# Side-chain requirements of an antibody Fv against LasR

This site on LasR, a quorum-sensing transcriptional activator from *Pseudomonas*, posed a mixed chemical problem. Aliphatic and aromatic side chains on its helices lay beside charged residues and exposed loop backbone, so a binder had to cover nonpolar surface while satisfying the polar groups around it. All structures and binding outcomes were predicted computationally, not measured.

Target sequence: MNLQRRQTPDVNADQPIHLTPREREVLLWCAYGKTSWEIGQIVGCKESTVNFHVSNILRKFAVNTRVAAVIKAIRYGMLNNQ

Starting Fv: VH: QVQLVQSGAEVKKPGSSVKVSCKASGYNFGMSHISWVRQAPGQGLEYLGYILPLVDSTNYNEKFKGRVTITADKSTSTAYMELSSLRSEDTAVYYCARSSWIDGLYTAFAVWGQGTMVTVSS VL: DVVMTQSPLSLPVTLGQPASISCRSSQSLVHSNGVTLLNWFQQRPGQSPRRLIYKASNRDSGVPDRFSGSGSGTDFTLKISRVEAEDVGVYYCMQHVQLPYTFGQGTKLEIK

Predicted structure:
């Protein structure tokens, strides 16, 4: 549940967490236990590029670990298509 | 086992669009990339893009940016590739291909569809 | 884009003799953990491509052991130890180390 929408009737800057398409895929593979180098070979980029995406994801979720980001994403329904 | 079955041949006029389907079976459709590759008559293979259906994550070859759209319907396990503003140069066989996992490692283009001939003629 | 260059483009071979196909890339295909992301495909006349080799040297299930891949970095070779009639077709190398994924031009193998 996204509590941001319930709390700010006058604030249109209160946005849900927005992940780019690449960030969504990277986070999905993190949820399935893939390392940054594994993710890089899956998505066709360098490990350092994956680490950059992970850093952005952690910042967007305001968490310090991949596991914490995955847990939040699951709770927000961001990693399923149904 | 794993199969990718594509829609039938299409004849199109320049300026129109075509949408090719790729129905998948025998694996977890959401968790594998479906990629699209084309081959003009007598020519080599050219990558168009992919989709990861579970989260609708796409990548497109910049050569086709703005003309190619790749989508997926998870309820029917079907991926689609739409090419707009068709030109005669787009006459080709269009293939879908699935990546797979071997010994825990991702490997590209393990299984291919039978191909869909798209002919663009005036 | 990573440019993939195959040689020869046409390869006539006598039945039972070996064949060798070269593939060169414009940059290294070795990923950060040492894995080489180079595949080989066979396309028989009138058919869709079939993967033969992944990660430069690993045969896919069901691929005869007369096919072997070797090489690293930017230079790769597909070898067929004894060519059979069913091996007629076009062979492609492909890199998937970085997007967009790219193929070599193809090598057409024919029986003399």
């Amino acid at each position: 549940m996204n509590l941001q929408r319930r709390q700010t009737p006058d604030v249109n800057a209160d946005q849900p967490i927005h992940l780019t398409p690449r960030e969504r895929e990277v986070l999905l593979w993190c949820a399935y236990g893939k390392t940054s180098w594994e993710i890089g070979q899956i998505v066709g980029c360098k490990e350092s590029t994956v680490n950059f995406h992970v850093s952005n994801i952690l910042r967007k979720f305001a968490v310090n670990t991949r596991v914490a980001a995955v847990i939040k994403a699951i709770r927000y329904g961001m990693l399923n298509n149904q | 086992q794993v199969q990718l079955v594509q829609s039938g041949a299409e004849v199109k006029k320049p300026g129109s669009s075509v949408k090719v389907s790729c129905k998948a079976s025998g694996y977890n459709f959401g968790m594998s990339h479906i990629s699209w590759v084309r081959q003009a008559p007598g020519q080599g293979l050219e990558y168009l893009g992919y989709i990861l259906p579970l989260v609708d994550s796409t990548n497109y070859n910049e050569k086709f940016k703005g003309r190619v759209t790749i989508t997926a319907d998870k309820s029917t396990s079907t991926a689609y590739m739409e090419l707009s503003s068709l030109r005669s140069e787009d006459t080709a066989v269009y293939y879908c291909a699935r990546s797979s996992w071997i010994d825990g490692l991702y490997t590209a283009f393990a299984v291919w569809g039978q191909g869909t001939m798209v002919t663009v003629s005036s | 884009d990573v440019v993939m260059t195959q040689s020869p483009l046409s390869l006539p071979v006598t039945l039972g003799q070996p064949a060798s196909i070269s593939c060169r890339s414009s940059q290294s295909l070795v990923h950060s953990n040492g894995v080489t992301l180079l595949n080989w495909f066979q396309q028989r006349p009138g058919q869709s491509p079939r993967r033969l080799i992944y990660k430069a040297s690993n045969r896919d299930s069901g691929v005869p052991d007369r096919f072997s891949g070797s090489g690293s970095g930017t230079d790769f070779t597909l070898k067929i130890s004894r060519v059979e009639a069913e091996d007629v077709g076009v062979y492609y190398c492909m890199q998937h180390v970085q997007l967009p994924y790219t193929f070599g031009q193809g090598t057409k193998l024919e029986i003399k």

Numbering is sequential along each chain. HC and LC mark the binder's heavy and light chains, and residues without a prefix belong to LasR. Each variant was compared with the parent sequence, the best design up to that point.

## 1. HC S57Y

HC Ser57 in CDR-H2 hydrogen-bonded to Glu25 and the Pro21 backbone. The predicted consequence of tyrosine was a large loss in complex formation. No reliable pose emerged, suggesting that the ring did not fit this polar site.

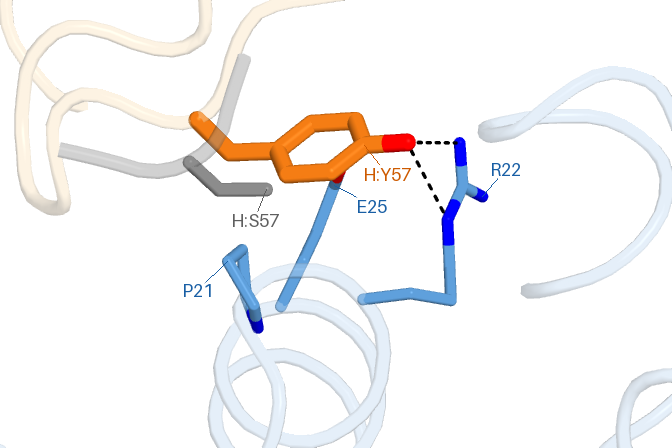
HC S57Y near Pro21, Arg22 and Glu25, with the old side chain gray, the new one orange and target residues blue. In every panel, a dashed line is a polar contact in that particular model; the text follows the consensus of the predictions, so the two can differ.

## 2. LC L99M

LC Leu99 in CDR-L3 shared a backbone-to-backbone hydrogen bond with Gly44. With methionine, the complex was predicted to be more stable, and this variant became the parent sequence. The bond persisted, LC Met99 and LC Tyr101 packed against Gly44, and HC Asn59 met Arg22. The unbranched side chain may have settled more easily against the loop.

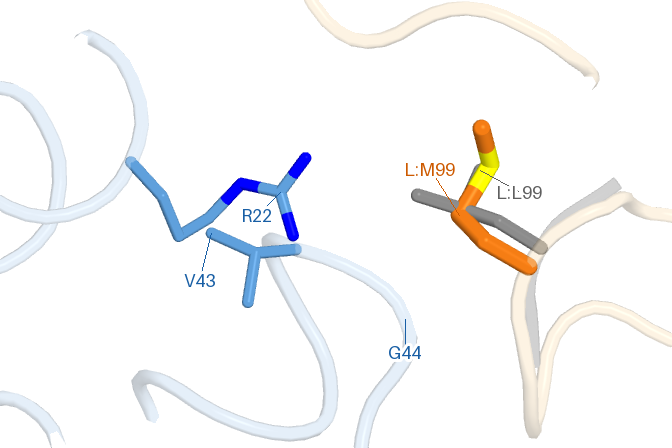
LC L99M with Arg22, Val43 and Gly44.

## 3. HC D56T/Y106W and LC S32R

HC Asp56 made a backbone hydrogen bond to Arg24, HC Tyr106 touched Ile42, and LC Ser32 hydrogen-bonded to Glu47. Replacing them was a computed loss for binding. HC Thr56 kept its bond, HC Trp106 added Trp29 and Gln41, and LC Arg32 gained Trp37 packing and a Glu47 salt bridge. These richer contacts did not explain the decline.

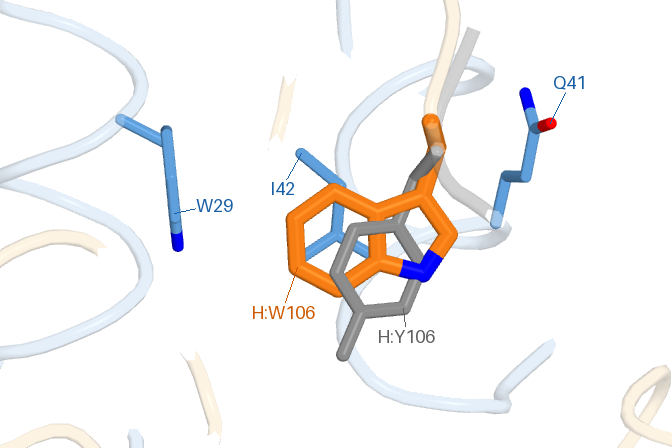
HC Y106W with Trp29, Gln41 and Ile42.

## 4. HC H33N and LC N33W

HC His33 in CDR-H1 hydrogen-bonded to Glu25 and touched Ile42, while LC Asn33 in CDR-L1 lay against Trp37. The variant was modelled as a far looser partner, with no dependable pose. Either a lost Glu25 bond or crowding near Trp37 could have been responsible.

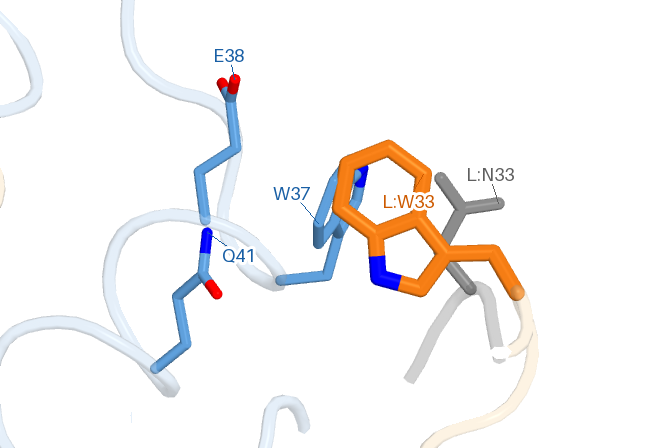
LC N33W overlaid on the parent pose near Trp37, Glu38 and Gln41.

## 5. HC G30N/W101F

HC Gly30 had no persistent target contact, whereas HC Trp101 in CDR-H3 touched Trp29, Lys34 and Ile42. Binding was predicted to be better, and both mutations were carried forward. HC Phe101 retained Trp29 and Ile42 and made a backbone hydrogen bond to Lys34, while HC Ser57 gained a bond to Arg22. The smaller ring may have fitted better, although HC Asn30, still without steady contact, could have contributed indirectly.

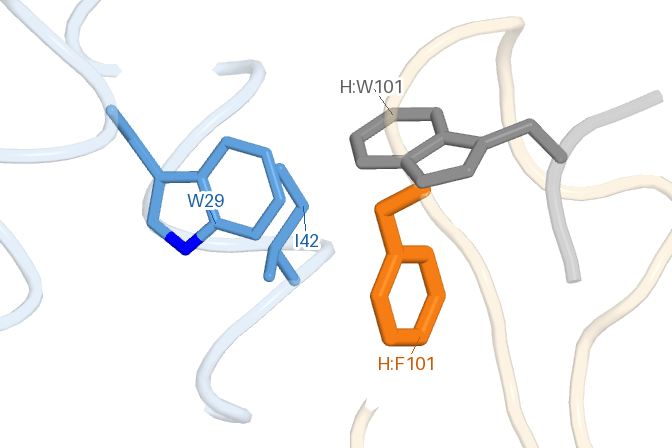
HC W101F near Trp29 and Ile42, with the old binder overlaid on the new pose.

## 6. LC P100S

LC Pro100 in CDR-L3 made no lasting contact with LasR. The model indicated that serine weakened the interface. It too lacked contacts, and although LC Met99 gained Gly44 packing, CDR-H2 lost interactions with Arg22 and Arg24. Proline's rigidity may have helped position the binder.

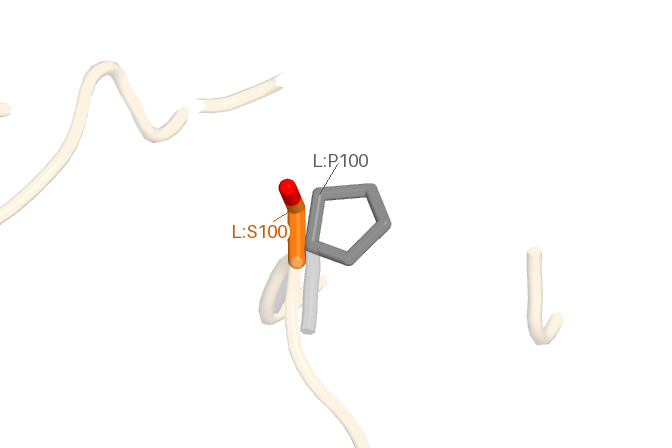
LC P100S, with the old binder overlaid on the new pose and no target residue close enough to draw.

## 7. LC H31Y

LC His31 in CDR-L1 rested on Gly40 and Gln41 and hydrogen-bonded to the Cys45 backbone. Tyrosine brought a predicted loss in complex formation. It kept those contacts and added Trp37 packing and bonds to the Gln41 and Glu47 backbones, but HC Ser57 lost Arg22 and LC Ser32 lost Trp37. The larger ring may have been costly to accommodate.

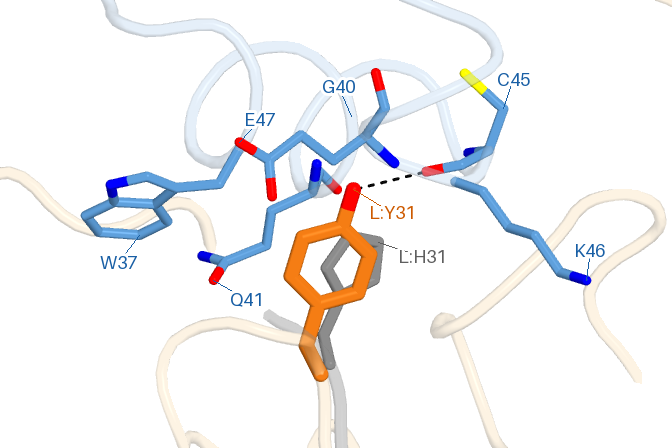
LC H31Y with Trp37, Gly40, Gln41, Cys45 and Glu47.

## 8. HC L52I/L54I

In CDR-H2, HC Leu52 packed against Glu25, Leu28 and Trp29, and HC Leu54 against Leu28, Asn80 and Asn81. With isoleucine at both, the complex was expected to be far less stable, and its geometry was uncertain. Branching nearer the backbone may have disrupted packing, but this variant did not separate the positions.

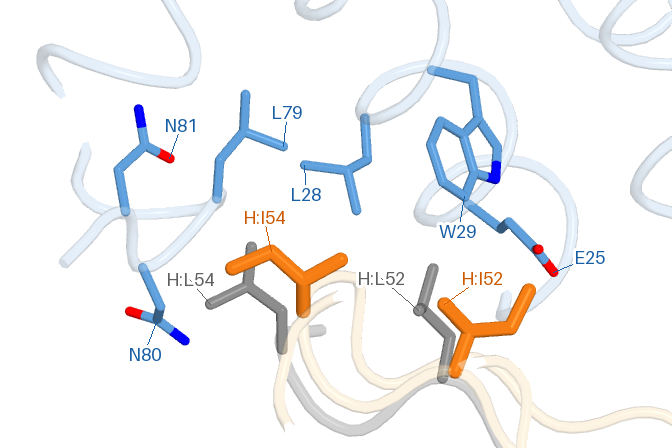
HC L52I/L54I overlaid on the parent pose near Glu25, Leu28, Trp29, Asn80 and Asn81.

## 9. LC Y101H

LC Tyr101 in CDR-L3 lay against Gly44 and hydrogen-bonded to its backbone. Histidine was a predicted loss for binding. It only grazed Gly44, probably because the shorter side chain lacked the reach.

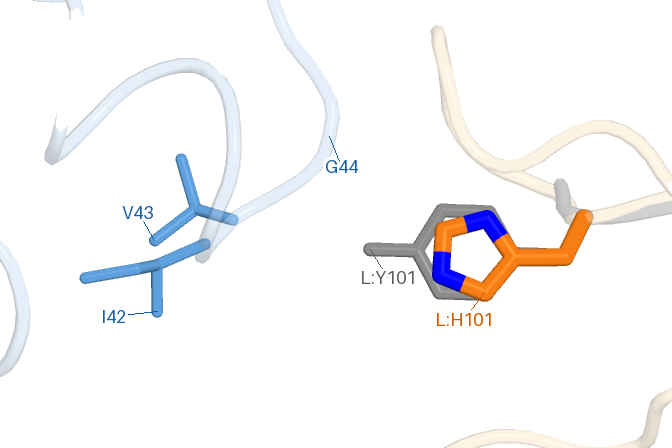
LC Y101H with Ile42, Val43 and Gly44.

## 10. HC L54Y/S57N and LC N33F

HC Leu54 touched Leu28, Asn80 and Asn81, HC Ser57 bonded to Arg22 and the Pro21 backbone, and LC Asn33 met Trp37. The mutated Fv was computed to be a much looser partner and could not be placed reliably. Every replacement was larger, making crowding plausible, and two affected positions already enlarged in variants 1 and 4.

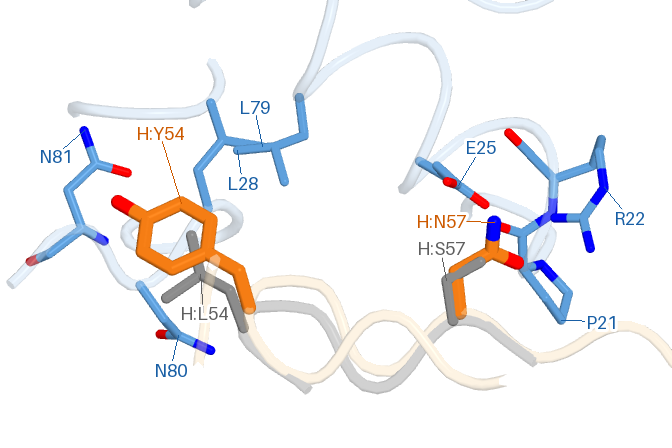
HC L54Y/S57N overlaid on the parent pose near Pro21, Arg22, Leu28 and Asn81.

## 11. HC L54I/F109L and LC K55R

HC Leu54 contacted Leu28, Asn80 and Asn81, while HC Phe109 in CDR-H3 and LC Lys55 in CDR-L2 had no stable contacts. Predicted binding was better, and all three mutations entered the parent sequence. HC Ile54 kept only Leu28, the other two stayed out of contact, and LC Tyr101 lost Gly44 packing, so contacts did not account for the gain. Tolerance of HC L54I here suggested that HC L52I had been the liability in variant 8.

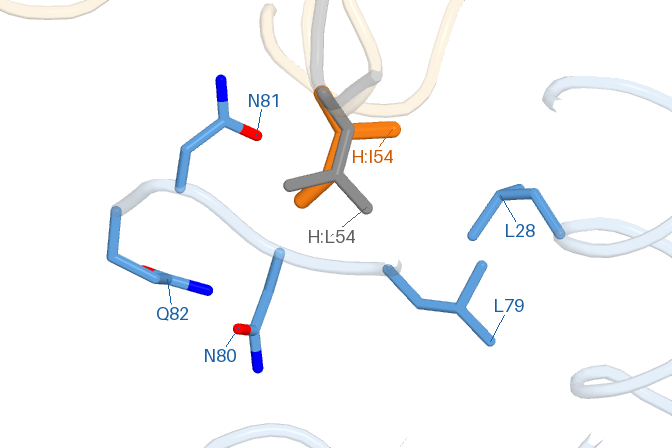
HC L54I with Leu28, Leu79, Asn80 and Asn81.

## 12. HC T58I and LC H31Y

HC Thr58 bonded through its backbone to Arg22, and LC His31 engaged Gly40, Gln41 and Cys45. The pair of mutations weakened the modelled interface. HC Ile58 kept its bond, LC Tyr31 added Trp37, Lys46 and Glu47, and HC Asp56 lost Arg24. Given variant 7, tyrosine was the likelier cause.

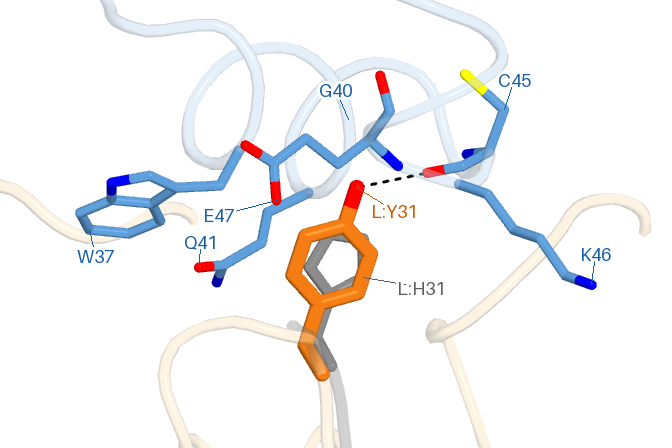
LC H31Y with Trp37, Gln41, Cys45, Lys46 and Glu47.

## 13. HC I54A and LC R55K/M99L

HC Ile54 touched Leu28, LC Arg55 had no regular contact, and LC Met99 bonded to the Gly44 backbone. The computed effect on complex formation was a loss. HC Ala54 scarcely reached Leu28, neighbouring residues lost Arg24 and Leu79, and LC Leu99 kept its bond and packed against Gly44. Both the truncation and the reversal of LC L99M may have contributed, while the role of LC R55K was unresolved.

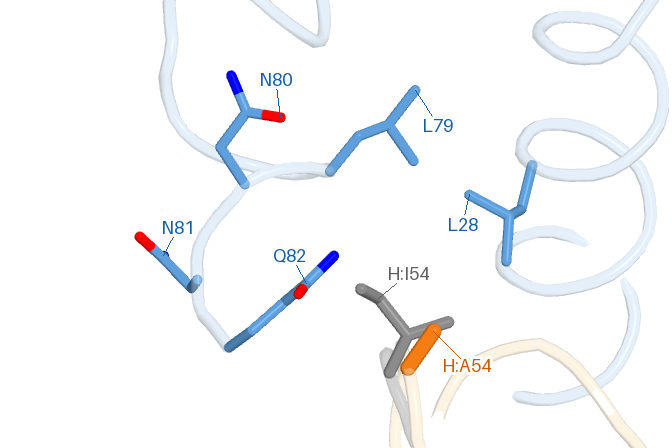
HC I54A with Leu28, Leu79 and Asn81.

## 14. HC D56Y and LC H96L

HC Asp56 bonded through its backbone to Arg24, and LC His96 in CDR-L3 brushed Gln41 and Gly44. The mutated complex was predicted to be much less stable. HC Tyr56 kept the bond and reached Gln82, while LC Leu96 lost contact. Removing a negative charge near Arg24 or disturbing CDR-L3 may have mattered, but the contacts gave no clear explanation.

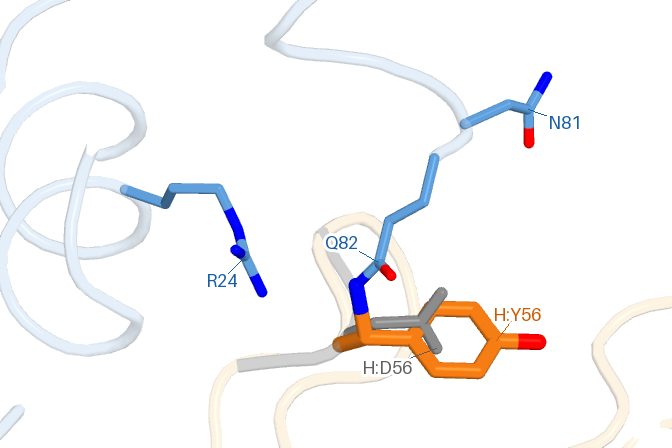
HC D56Y with Arg24, Asn81 and Gln82.

## 15. HC L52R

HC Leu52 sat against Glu25, Leu28 and Trp29. Arginine was a large predicted loss for binding and left no credible pose. Despite the nearby glutamate, a long, charged side chain probably suited this largely nonpolar patch poorly.

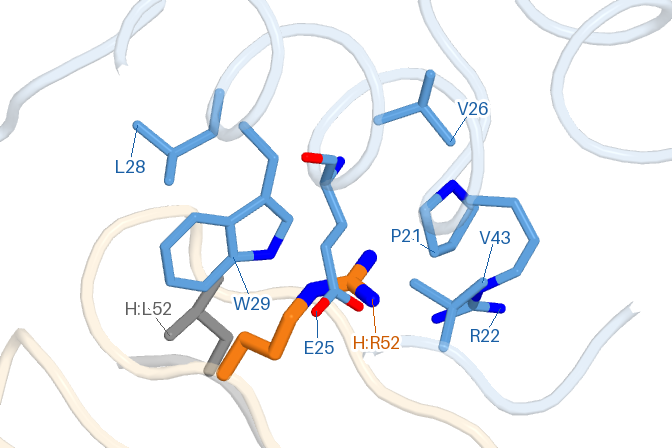
HC L52R overlaid on the parent pose near Glu25, Leu28 and Trp29.

## 16. HC L105I/Y106D

In CDR-H3, HC Leu105 covered Trp37, and HC Tyr106 covered Gln41 and Ile42. The variant was expected to be a far looser partner. Neither replacement maintained contact, suggesting that lost nonpolar packing was costly, although their shares were not separated.

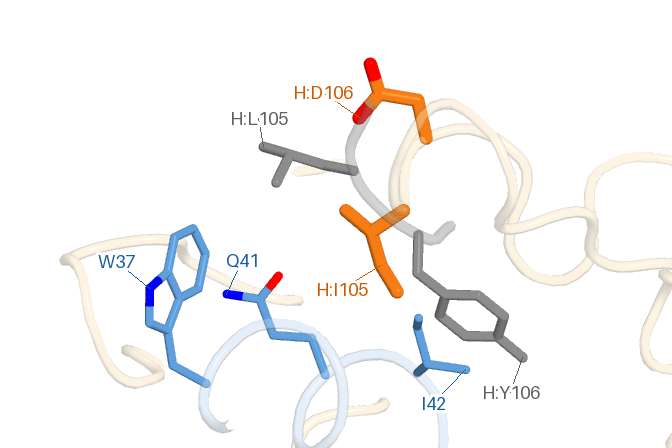
HC L105I/Y106D with Trp37, Gln41 and Ile42.

## 17. HC N59S and LC V35L/Y101F

HC Asn59 touched Arg22 and hydrogen-bonded to the Val43 backbone. LC Val35 grazed Gln41, and LC Tyr101 skimmed Ile42 and Gly44. Predicted binding was far poorer. HC Ser59 bonded to Arg22 but lost Val43, LC Leu35 remained peripheral, and LC Phe101 packed against Gly44. Losing the Val43 bond or the tyrosine hydroxyl may have left target backbone groups unsatisfied.

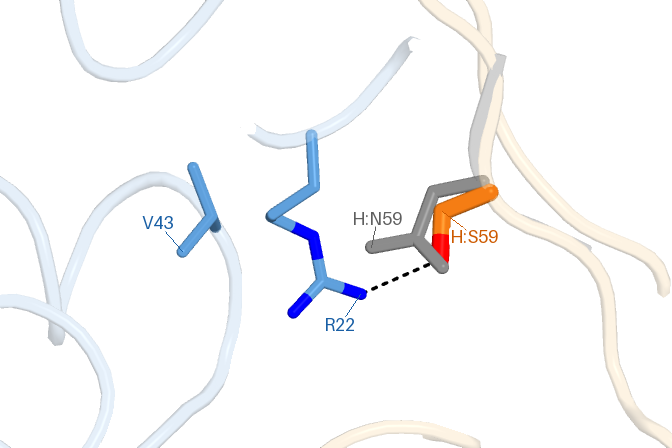
HC N59S with Arg22 and Val43.

## The resulting design and the preferences of the site

Variant 11 was the best overall, with a confidently modelled interface and far better predicted binding than the start. It carried HC G30N/L54I/W101F/F109L and LC K55R/L99M.

Final Fv: VH: QVQLVQSGAEVKKPGSSVKVSCKASGYNFNMSHISWVRQAPGQGLEYLGYILPIVDSTNYNEKFKGRVTITADKSTSTAYMELSSLRSEDTAVYYCARSSFIDGLYTALAVWGQGTMVTVSS VL: DVVMTQSPLSLPVTLGQPASISCRSSQSLVHSNGVTLLNWFQQRPGQSPRRLIYRASNRDSGVPDRFSGSGSGTDFTLKISRVEAEDVGVYYCMQHVQMPYTFGQGTKLEIK

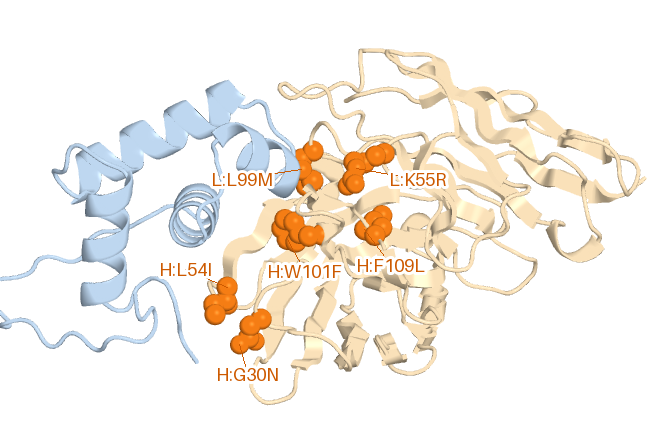
The final complex, with LasR pale blue, the binder pale orange and side chains changed from the start as orange spheres.

On the nonpolar surface, the predictions favored leucine at HC 52 against Leu28 and Trp29, with a medium aliphatic residue at HC 54. The preferred CDR-H3 placed HC Phe101 on Trp29 and Ile42, HC Leu105 on Trp37, and HC Tyr106 on Gln41 and Ile42.

Around it, they favored hydrogen-bonding residues of the right reach: HC His33 and the unvaried HC Tyr50 at Glu25, small HC Ser57 at Pro21 and Arg22, HC Asn59 at Val43, and LC His31 at Cys45. Near Gly44, single mutations supported methionine, proline and tyrosine at LC 99, 100 and 101. Preferences drawn from combined mutations were less certain.

The predictions disfavored bulk at HC 57 and LC 31, arginine at HC 52, and probably isoleucine at HC 52, aromatics at LC 33 and aspartate at HC 106. Extra contacts from larger side chains repeatedly failed to improve computed binding, which appeared to depend more on preserving the existing fit.